The target was a TusA-related sulfurtransferase from Aquificota, or possibly one domain of it.

Target sequence: MAENLENINPDIVHDATGTYCPIPITELAKVVKQAKTGQIIELQADDEGAIQDVPAWCETTGNEYLGYIDEDGLLRFFVRKTQE

The binder was a 125-residue nanobody, numbered here sequentially along its chain rather than by an antibody scheme.

Starting design: QVQLVESGGGLVQAGGSLRLACIASGRSISDYAVAWFRQAPGKEREFVAAITWRYGRPYYGESVKGRFTISRDNAKNTVYLQMNRLKPEDTAVYFCAAARKLYIRYVYSEDDVFWGQGTQVTVSS

Here is the predicted structure of the unmutated complex.
């Protein structure tokens, strides 16, 4: 059973649409750095490279990847800050 | 650069409705993510609602979800907050804020964030 990502209420929403690799990831990193541990970030992008890059970034940095939703090209990635 | 003026506040009975407007000048509102915050006396500023820049996606604070609706009218250079089923707990000064590249539930960057002056909403029981 896939998690119900539509029920997640993010603490932070960051709009990185209209950008290309590596900008969505560098902006994700900035937002997570400023977030409090345990907070959920929704990163928005429309570069398909982010589908691979966001979970890879989470694995490398030790932050939790919750998944993504594709809304007709608007990609909504959900990340929980688990590193201090 | 962008100047924001809130309007539409006032006194309303509990259960009533108000529509706030965040009217932009100097720049197009469509270039910004826009958010509403509110602050009651003696309390911290609270996130109310936001609409994202490119795709216009709405977000709501838990205390207002289902009762408030944020929308954008680019032709009028205005973002609206429709407030229904108002409660005395909604009494506060309501502020709009605009940010070019960052939309956040919390304002955590001072660069390119522009605030209105606020409009008072008072809900009587």

The site centered on the target's strand from I12 to D15 and its flanking loops, which included D11 and T17. Neighboring strands contributed Q39, E42, Q44, E71, L74 and R76, and a helix offered E27, V31 and Q34. The starting nanobody engaged it mainly through two binding loops, CDR2 and CDR3.

All structures and outcomes were computed, not measured: changes in binding reflect how a structure prediction model rated each variant's interface. Each trial added mutations to the best design so far, called the working design, and was compared with it.

## Trial 1: K101P/Y108P

The CDR3 pair K101P/Y108P ranked better than the start and became the working design. The binder's K101 had only grazed the target's H14, whereas P101 nestled against I12, H14 and V31. P108 gave up the tyrosine's packing on the target's Q34, and the pose shifted, rearranging CDR2's contacts. A compact, nonpolar ring plausibly suited the patch between strand and helix, though neither proline was tested alone.

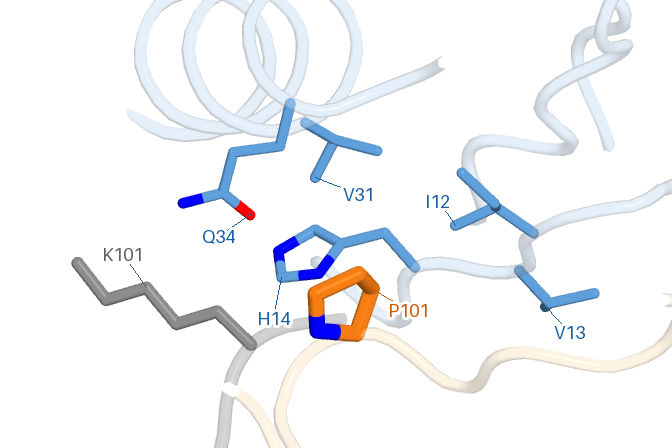
K101P near the target's I12, H14 and V31, with the old binder laid onto the new pose, the old side chain gray, the new one orange and target residues blue. The close-ups each come from a single predicted structure, whose polar contacts are dashed; the text counts only contacts that most of the models share.

## Trial 2: R57S/Y59R

With R57S/Y59R in CDR2, the variant scored far below the working design. The binder's R57 had formed a salt bridge with the target's E71, while Y59 had packed on V13 and E42 and hydrogen-bonded to E42 and Q44. No reliable pose emerged, so the new contacts were unknown. Serine probably lacked the reach, and arginine the flat ring, to take over those jobs.

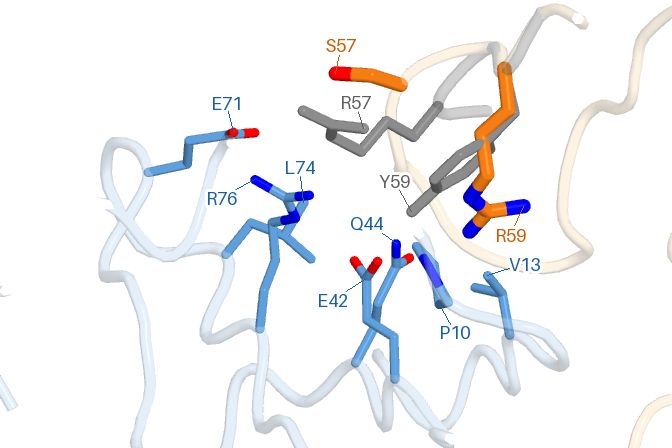
R57S/Y59R laid onto the earlier design's pose, near the target's V13, E42, Q44 and E71.

## Trial 3: Y55L

Y55L ranked far worse. This CDR2 tyrosine had rested on the target's L74 and made a backbone hydrogen bond to D15, and with leucine the model could not place the binder confidently. Leucine keeps the backbone groups and is also hydrophobic, so the tyrosine's shape or hydroxyl presumably mattered.

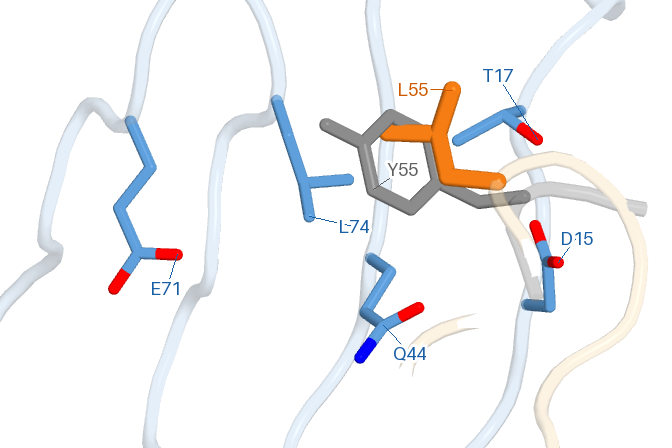
Y55L beside the target's D15, T17 and L74.

## Trial 4: Y103W

Y103W, in CDR3, scored below the working design. The tyrosine had packed on the target's I12, and tryptophan extended that contact to V31 and Q34. Meanwhile CDR2 gained packing on the target's T17 but lost contacts with D15 and the T17 backbone. The larger ring may have nudged the binder out of position, at a cost its extra packing did not repay.

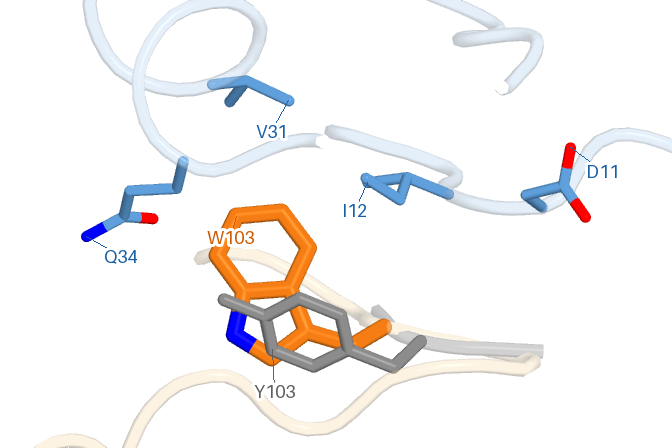
Y103W with the target's I12, V31 and Q34.

## Trial 5: Y55F/Y59W

The aromatic swaps Y55F/Y59W ranked far worse, and left the pose uncertain. Both removed a hydroxyl from the binder, including the one at 59 suited to bonding with the target's E42 and Q44, and tryptophan added bulk beside V13. Aromatic character alone was apparently not enough, but the blame could not be divided.

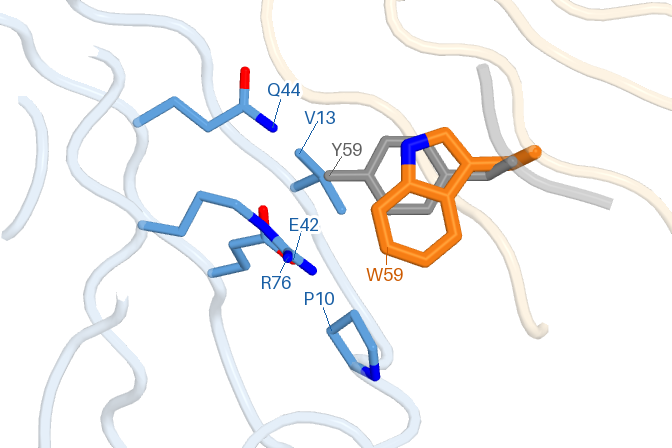
Y59W near the target's V13, E42 and Q44.

## Trial 6: Y103R

Y103R put the variant far below the working design. The binder lost a ring that had lain against the target's I12, and no dependable pose remained. A flexible, charged side chain was probably a poor partner for that hydrophobic residue.

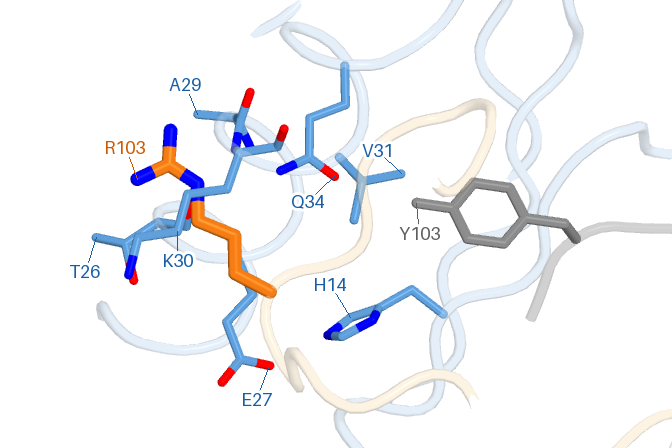
Y103R laid onto the earlier design's pose, with the target's H14, E27, K30, V31 and Q34.

## Trial 7: P101V/I104N

P101V/I104N also ranked far worse. The binder's P101 had packed on the target's I12, H14 and V31, and I104 had paired with D11 backbone to backbone. The variant had no trustworthy pose. Proline restricts the backbone and isoleucine favors an extended strand, so either replacement might have loosened the shape of CDR3.

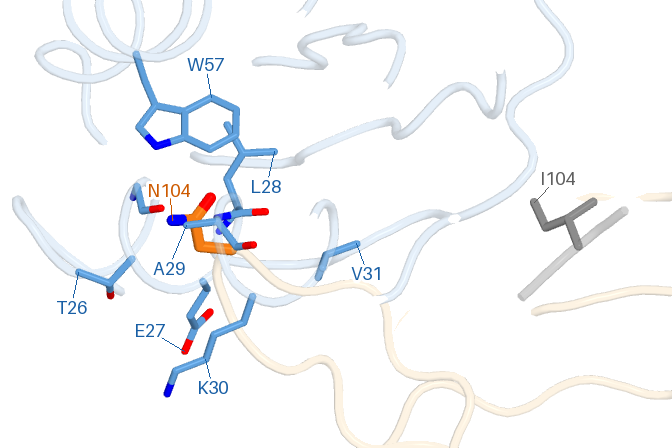
I104N laid onto the earlier design's pose, with the target's I25 to V31 and W57.

## Trial 8: Y59N/L102G

Y59N/L102G scored far below the working design. The binder's Y59 and L102 had both packed on the target's V13, and L102 had also hydrogen-bonded to it through their backbones. The model settled on no clear pose. Short asparagine and flexible glycine would be expected to leave V13 less covered, and asparagine might not reach E42 and Q44.

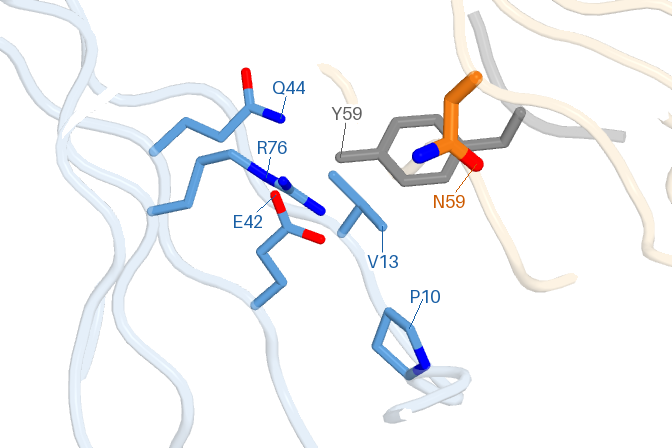
Y59N with the target's V13, E42 and Q44.

## Trial 9: Y103F/Y106G

Y103F/Y106G ranked better and was carried forward as the working design. The binder's F103 only brushed the target's D11, where tyrosine had packed on I12, and position 106 hardly met Q39 before or after. In CDR2, Y55 gained packing on the target's T17 while Y59 lost its packing on E42. These contacts did not explain the gain, and neither mutation could be credited alone.

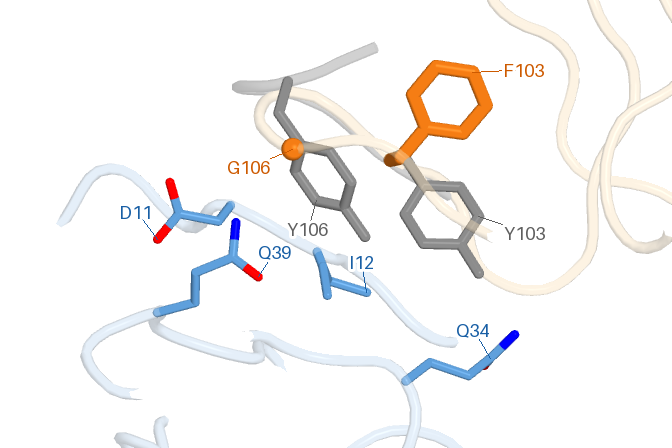
Y103F/Y106G near the target's D11, I12, Q34 and Q39.

## Trial 10: G56H/Y59N

The CDR2 combination G56H/Y59N ranked far worse, with no convincing pose. The binder's G56 had been in faint contact with the target's D15, and histidine may have crowded the loop there. Losing Y59's packing on V13 and its bonds to E42 and Q44 was another likely cause, shared with trial 8.

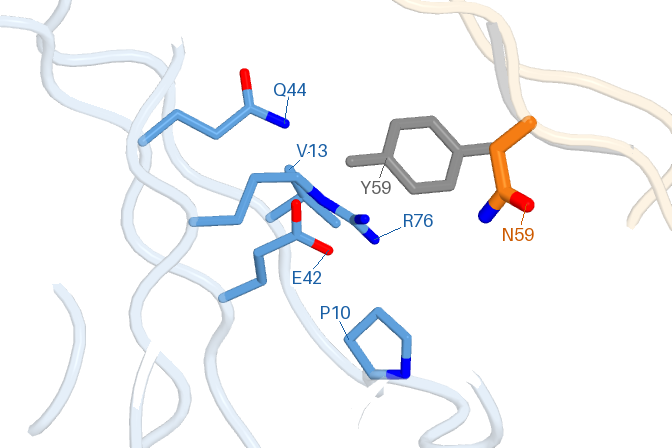
Y59N laid onto the earlier design's pose, near the target's V13, E42 and Q44.

## Trial 11: R57D/Y59T

For R57D/Y59T, the result was far below the working design. Again the binder could not be positioned with confidence. Aspartate might have suited the target's nearby R76, but it replaced a salt-bridge partner for E71 with a like charge. Threonine kept a hydroxyl at 59, though probably on too short a side chain to reach the target's E42 and Q44.

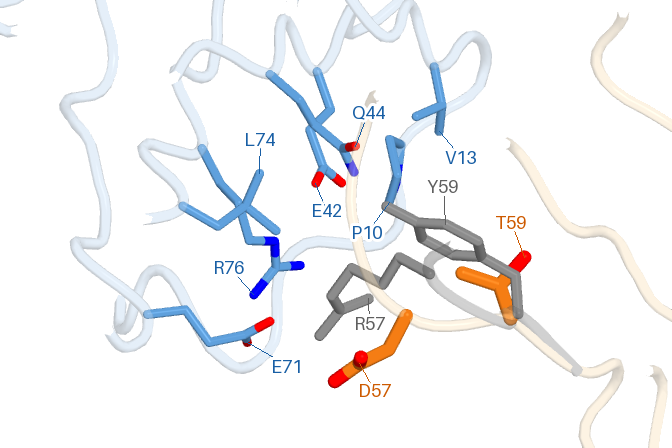
R57D/Y59T laid onto the earlier design's pose, with the target's E42, Q44, E71 and R76.

## Trial 12: R105K

R105K, in CDR3, ranked far better and became the working design. Arginine had packed and formed a salt bridge with the target's D11, and bonded to the backbone of N9 and P10. Lysine kept only the backbone hydrogen bonds to D11 and Q39.

In CDR2, R54 gained packing on the target's T17 and Y55 packed on and bonded to D46, while T52 and W53 lost contacts with D15. Releasing the arginine's hold may have let the binder settle better elsewhere. A side chain with more contacts was not necessarily the better one.

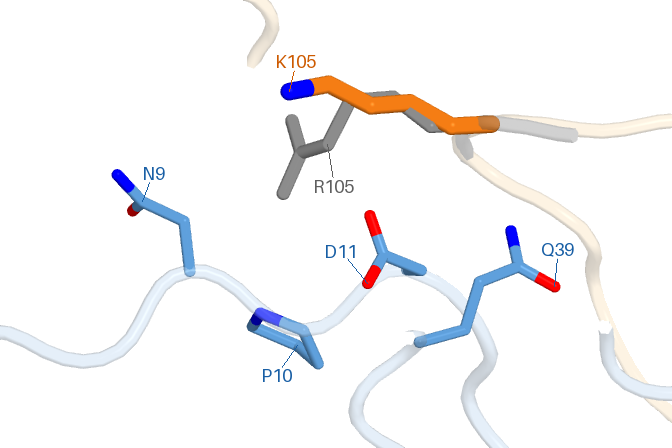
R105K beside the target's N9, P10, D11 and Q39.

## Trial 13: P101F

P101F scored far below the new working design. Phenylalanine kept the packing on the target's H14 and V31 but left I12 for K30 and Q34 on the helix. CDR2 moved back toward D15, losing the contacts with T17 and D46 gained in trial 12. The large ring probably fitted less snugly than proline, and it lacked proline's backbone constraint.

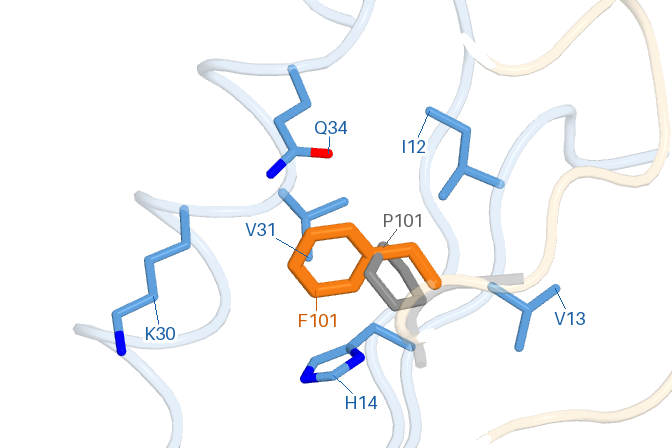
P101F among the target's I12, H14, K30, V31 and Q34.

## Trial 14: I104T/K105R

I104T/K105R ranked far worse. The binder's T104 packed on the target's I12, the restored arginine bonded to the P10 backbone, and neither retained backbone pairing with D11. R100 also lost the target's H14 and E27, and P101 lost I12, suggesting that CDR3 had slipped. Arginine had already fared worse than lysine here, so threonine's share was unclear.

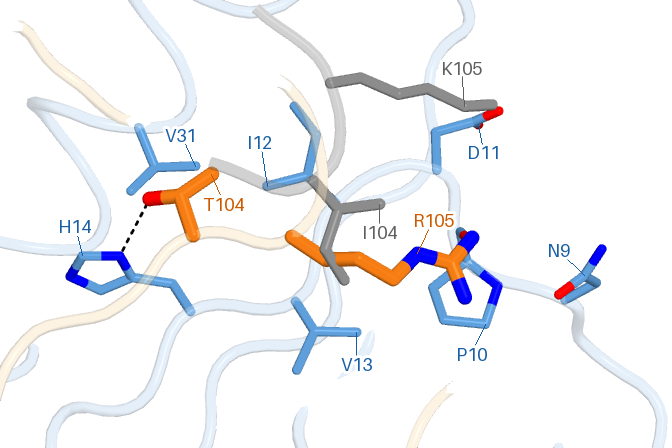
I104T/K105R near the target's P10, D11 and I12, with the old binder laid onto the new pose.

## Trial 15: D31S/P101N

D31S/P101N came in far below the working design. The binder's position 31, in CDR1, stayed at the fringe of the target's D15. N101 traded proline's packing for hydrogen bonds to H14 and Q34, and K105 lost its backbone bonds to D11 and Q39. Position 101 was the likelier cause, since polar contacts may poorly replace a nonpolar fit, but it was not isolated.

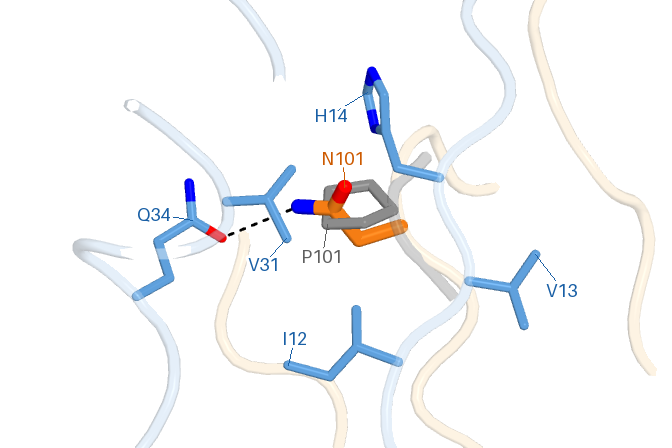
P101N with the target's I12, H14, V31 and Q34.

## Trial 16: I104F

On its own, I104F ranked far worse. Phenylalanine preserved the backbone pairing with the target's D11 and added packing on P10 and V13. However, the binder's R100 lost its packing on H14, its bond to the D15 backbone and its salt bridge with E27. Accommodating the ring at one end of the strand may have pried CDR3 away at the other.

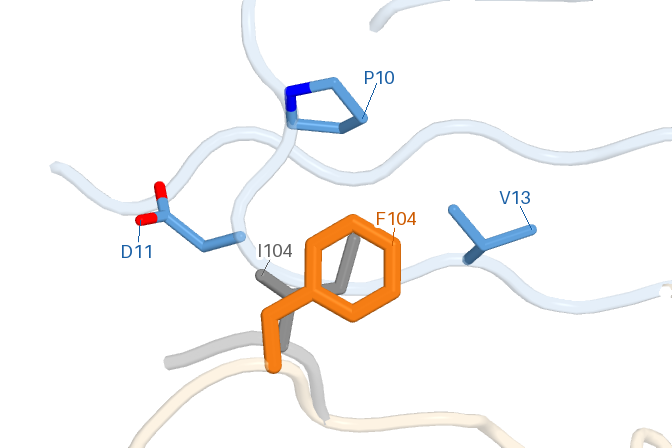
I104F against the target's P10, D11 and V13.

## Trial 17: R54M

R54M scored below the working design. This CDR2 arginine had packed on the target's T17 and hydrogen-bonded to its side chain and backbone, whereas methionine made only glancing contact with D15 and T17. Methionine is also long, but its inability to donate those bonds probably accounted for the drop.

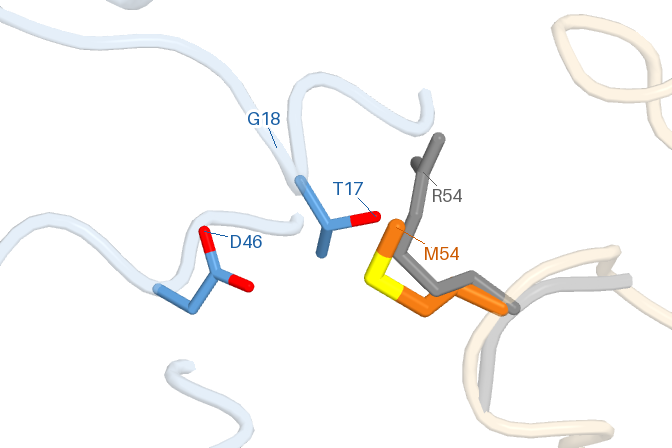
R54M near the target's T17, G18 and D46.

## Trial 18: R57H

R57H ranked about the same, and the working design kept its arginine. That residue formed a salt bridge with the target's E71 and packed on L74, but sat near the positive R76. Histidine hydrogen-bonded to both E71 and R76 and packed on R76. Able to donate and accept hydrogen bonds, it plausibly made up for the salt bridge while easing the repulsion.

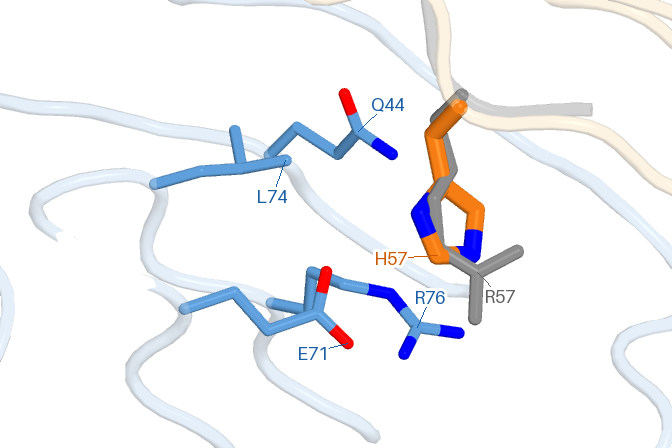
R57H beside the target's E71, L74 and R76.

## Trial 19: L102I/I104L

Though only an exchange of isomers, L102I/I104L scored far below the working design. Both positions kept their backbone pairing, with the target's V13 and D11 respectively, and L104 added packing on P10, D11 and V13. The binder's K105 lost its backbone bond to Q39. Altered branching may have disturbed the strand's fit, but the contacts hardly explained so large a fall.

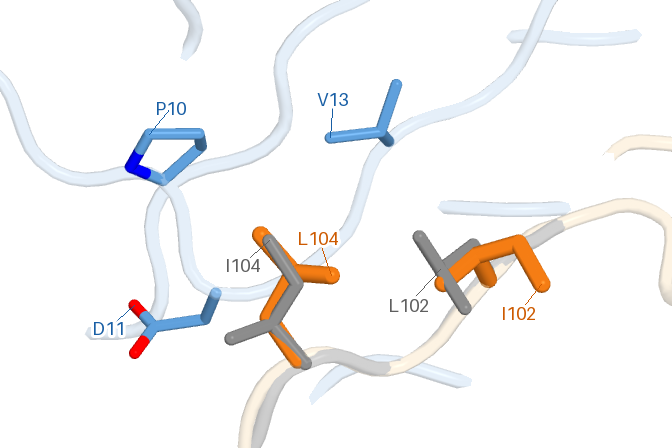
L102I/I104L with the target's P10, D11 and V13.

## The final design and what the target wants

The best design overall came from trial 12 and carried K101P/Y103F/R105K/Y106G/Y108P, all in CDR3. It ranked far better than the start, and its interface was predicted with confidence.

Final design: QVQLVESGGGLVQAGGSLRLACIASGRSISDYAVAWFRQAPGKEREFVAAITWRYGRPYYGESVKGRFTISRDNAKNTVYLQMNRLKPEDTAVYFCAAARPLFIKGVPSEDDVFWGQGTQVTVSS

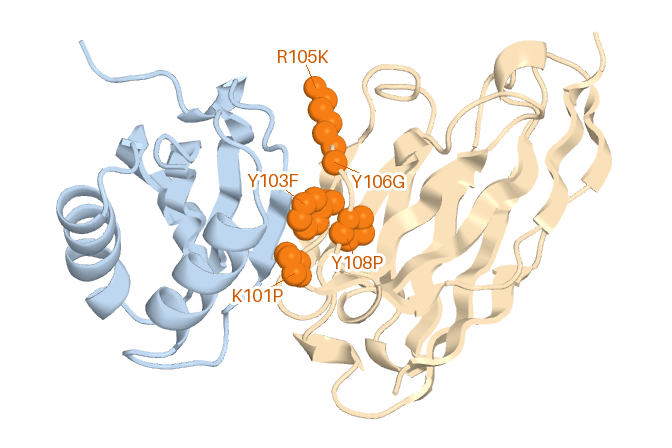
The final complex, with the target pale blue, the binder pale orange and side chains that differ from the start as orange spheres.

The predictions favored a CDR3 lying along the target's strand, with the binder's L102 paired to V13 and I104 and K105 to D11 through their backbones. R100 secured the other end at the target's H14, D15 and E27. The preferred side chains were compact, rigid proline at 101, against I12, H14 and V31, a moderately sized aromatic at 103, where phenylalanine finally packed on I12 and Q34, isoleucine at 104, and lysine over arginine at 105.

In CDR2, the predictions favored a hydrogen-bond donor at 54 for the target's T17, tyrosine at 55 for T17, D46 and L74, and tyrosine at 59 for V13, E42 and Q44, although 59 was only ever changed alongside another position. Either arginine or histidine served at 57, facing E71 and R76.

They disfavored larger rings at 101, 103 and 104, arginine at 103, and replacement of the tyrosines at 55 and 59. Above all, they argued against adding local contacts at the expense of the fit of both loops across the site.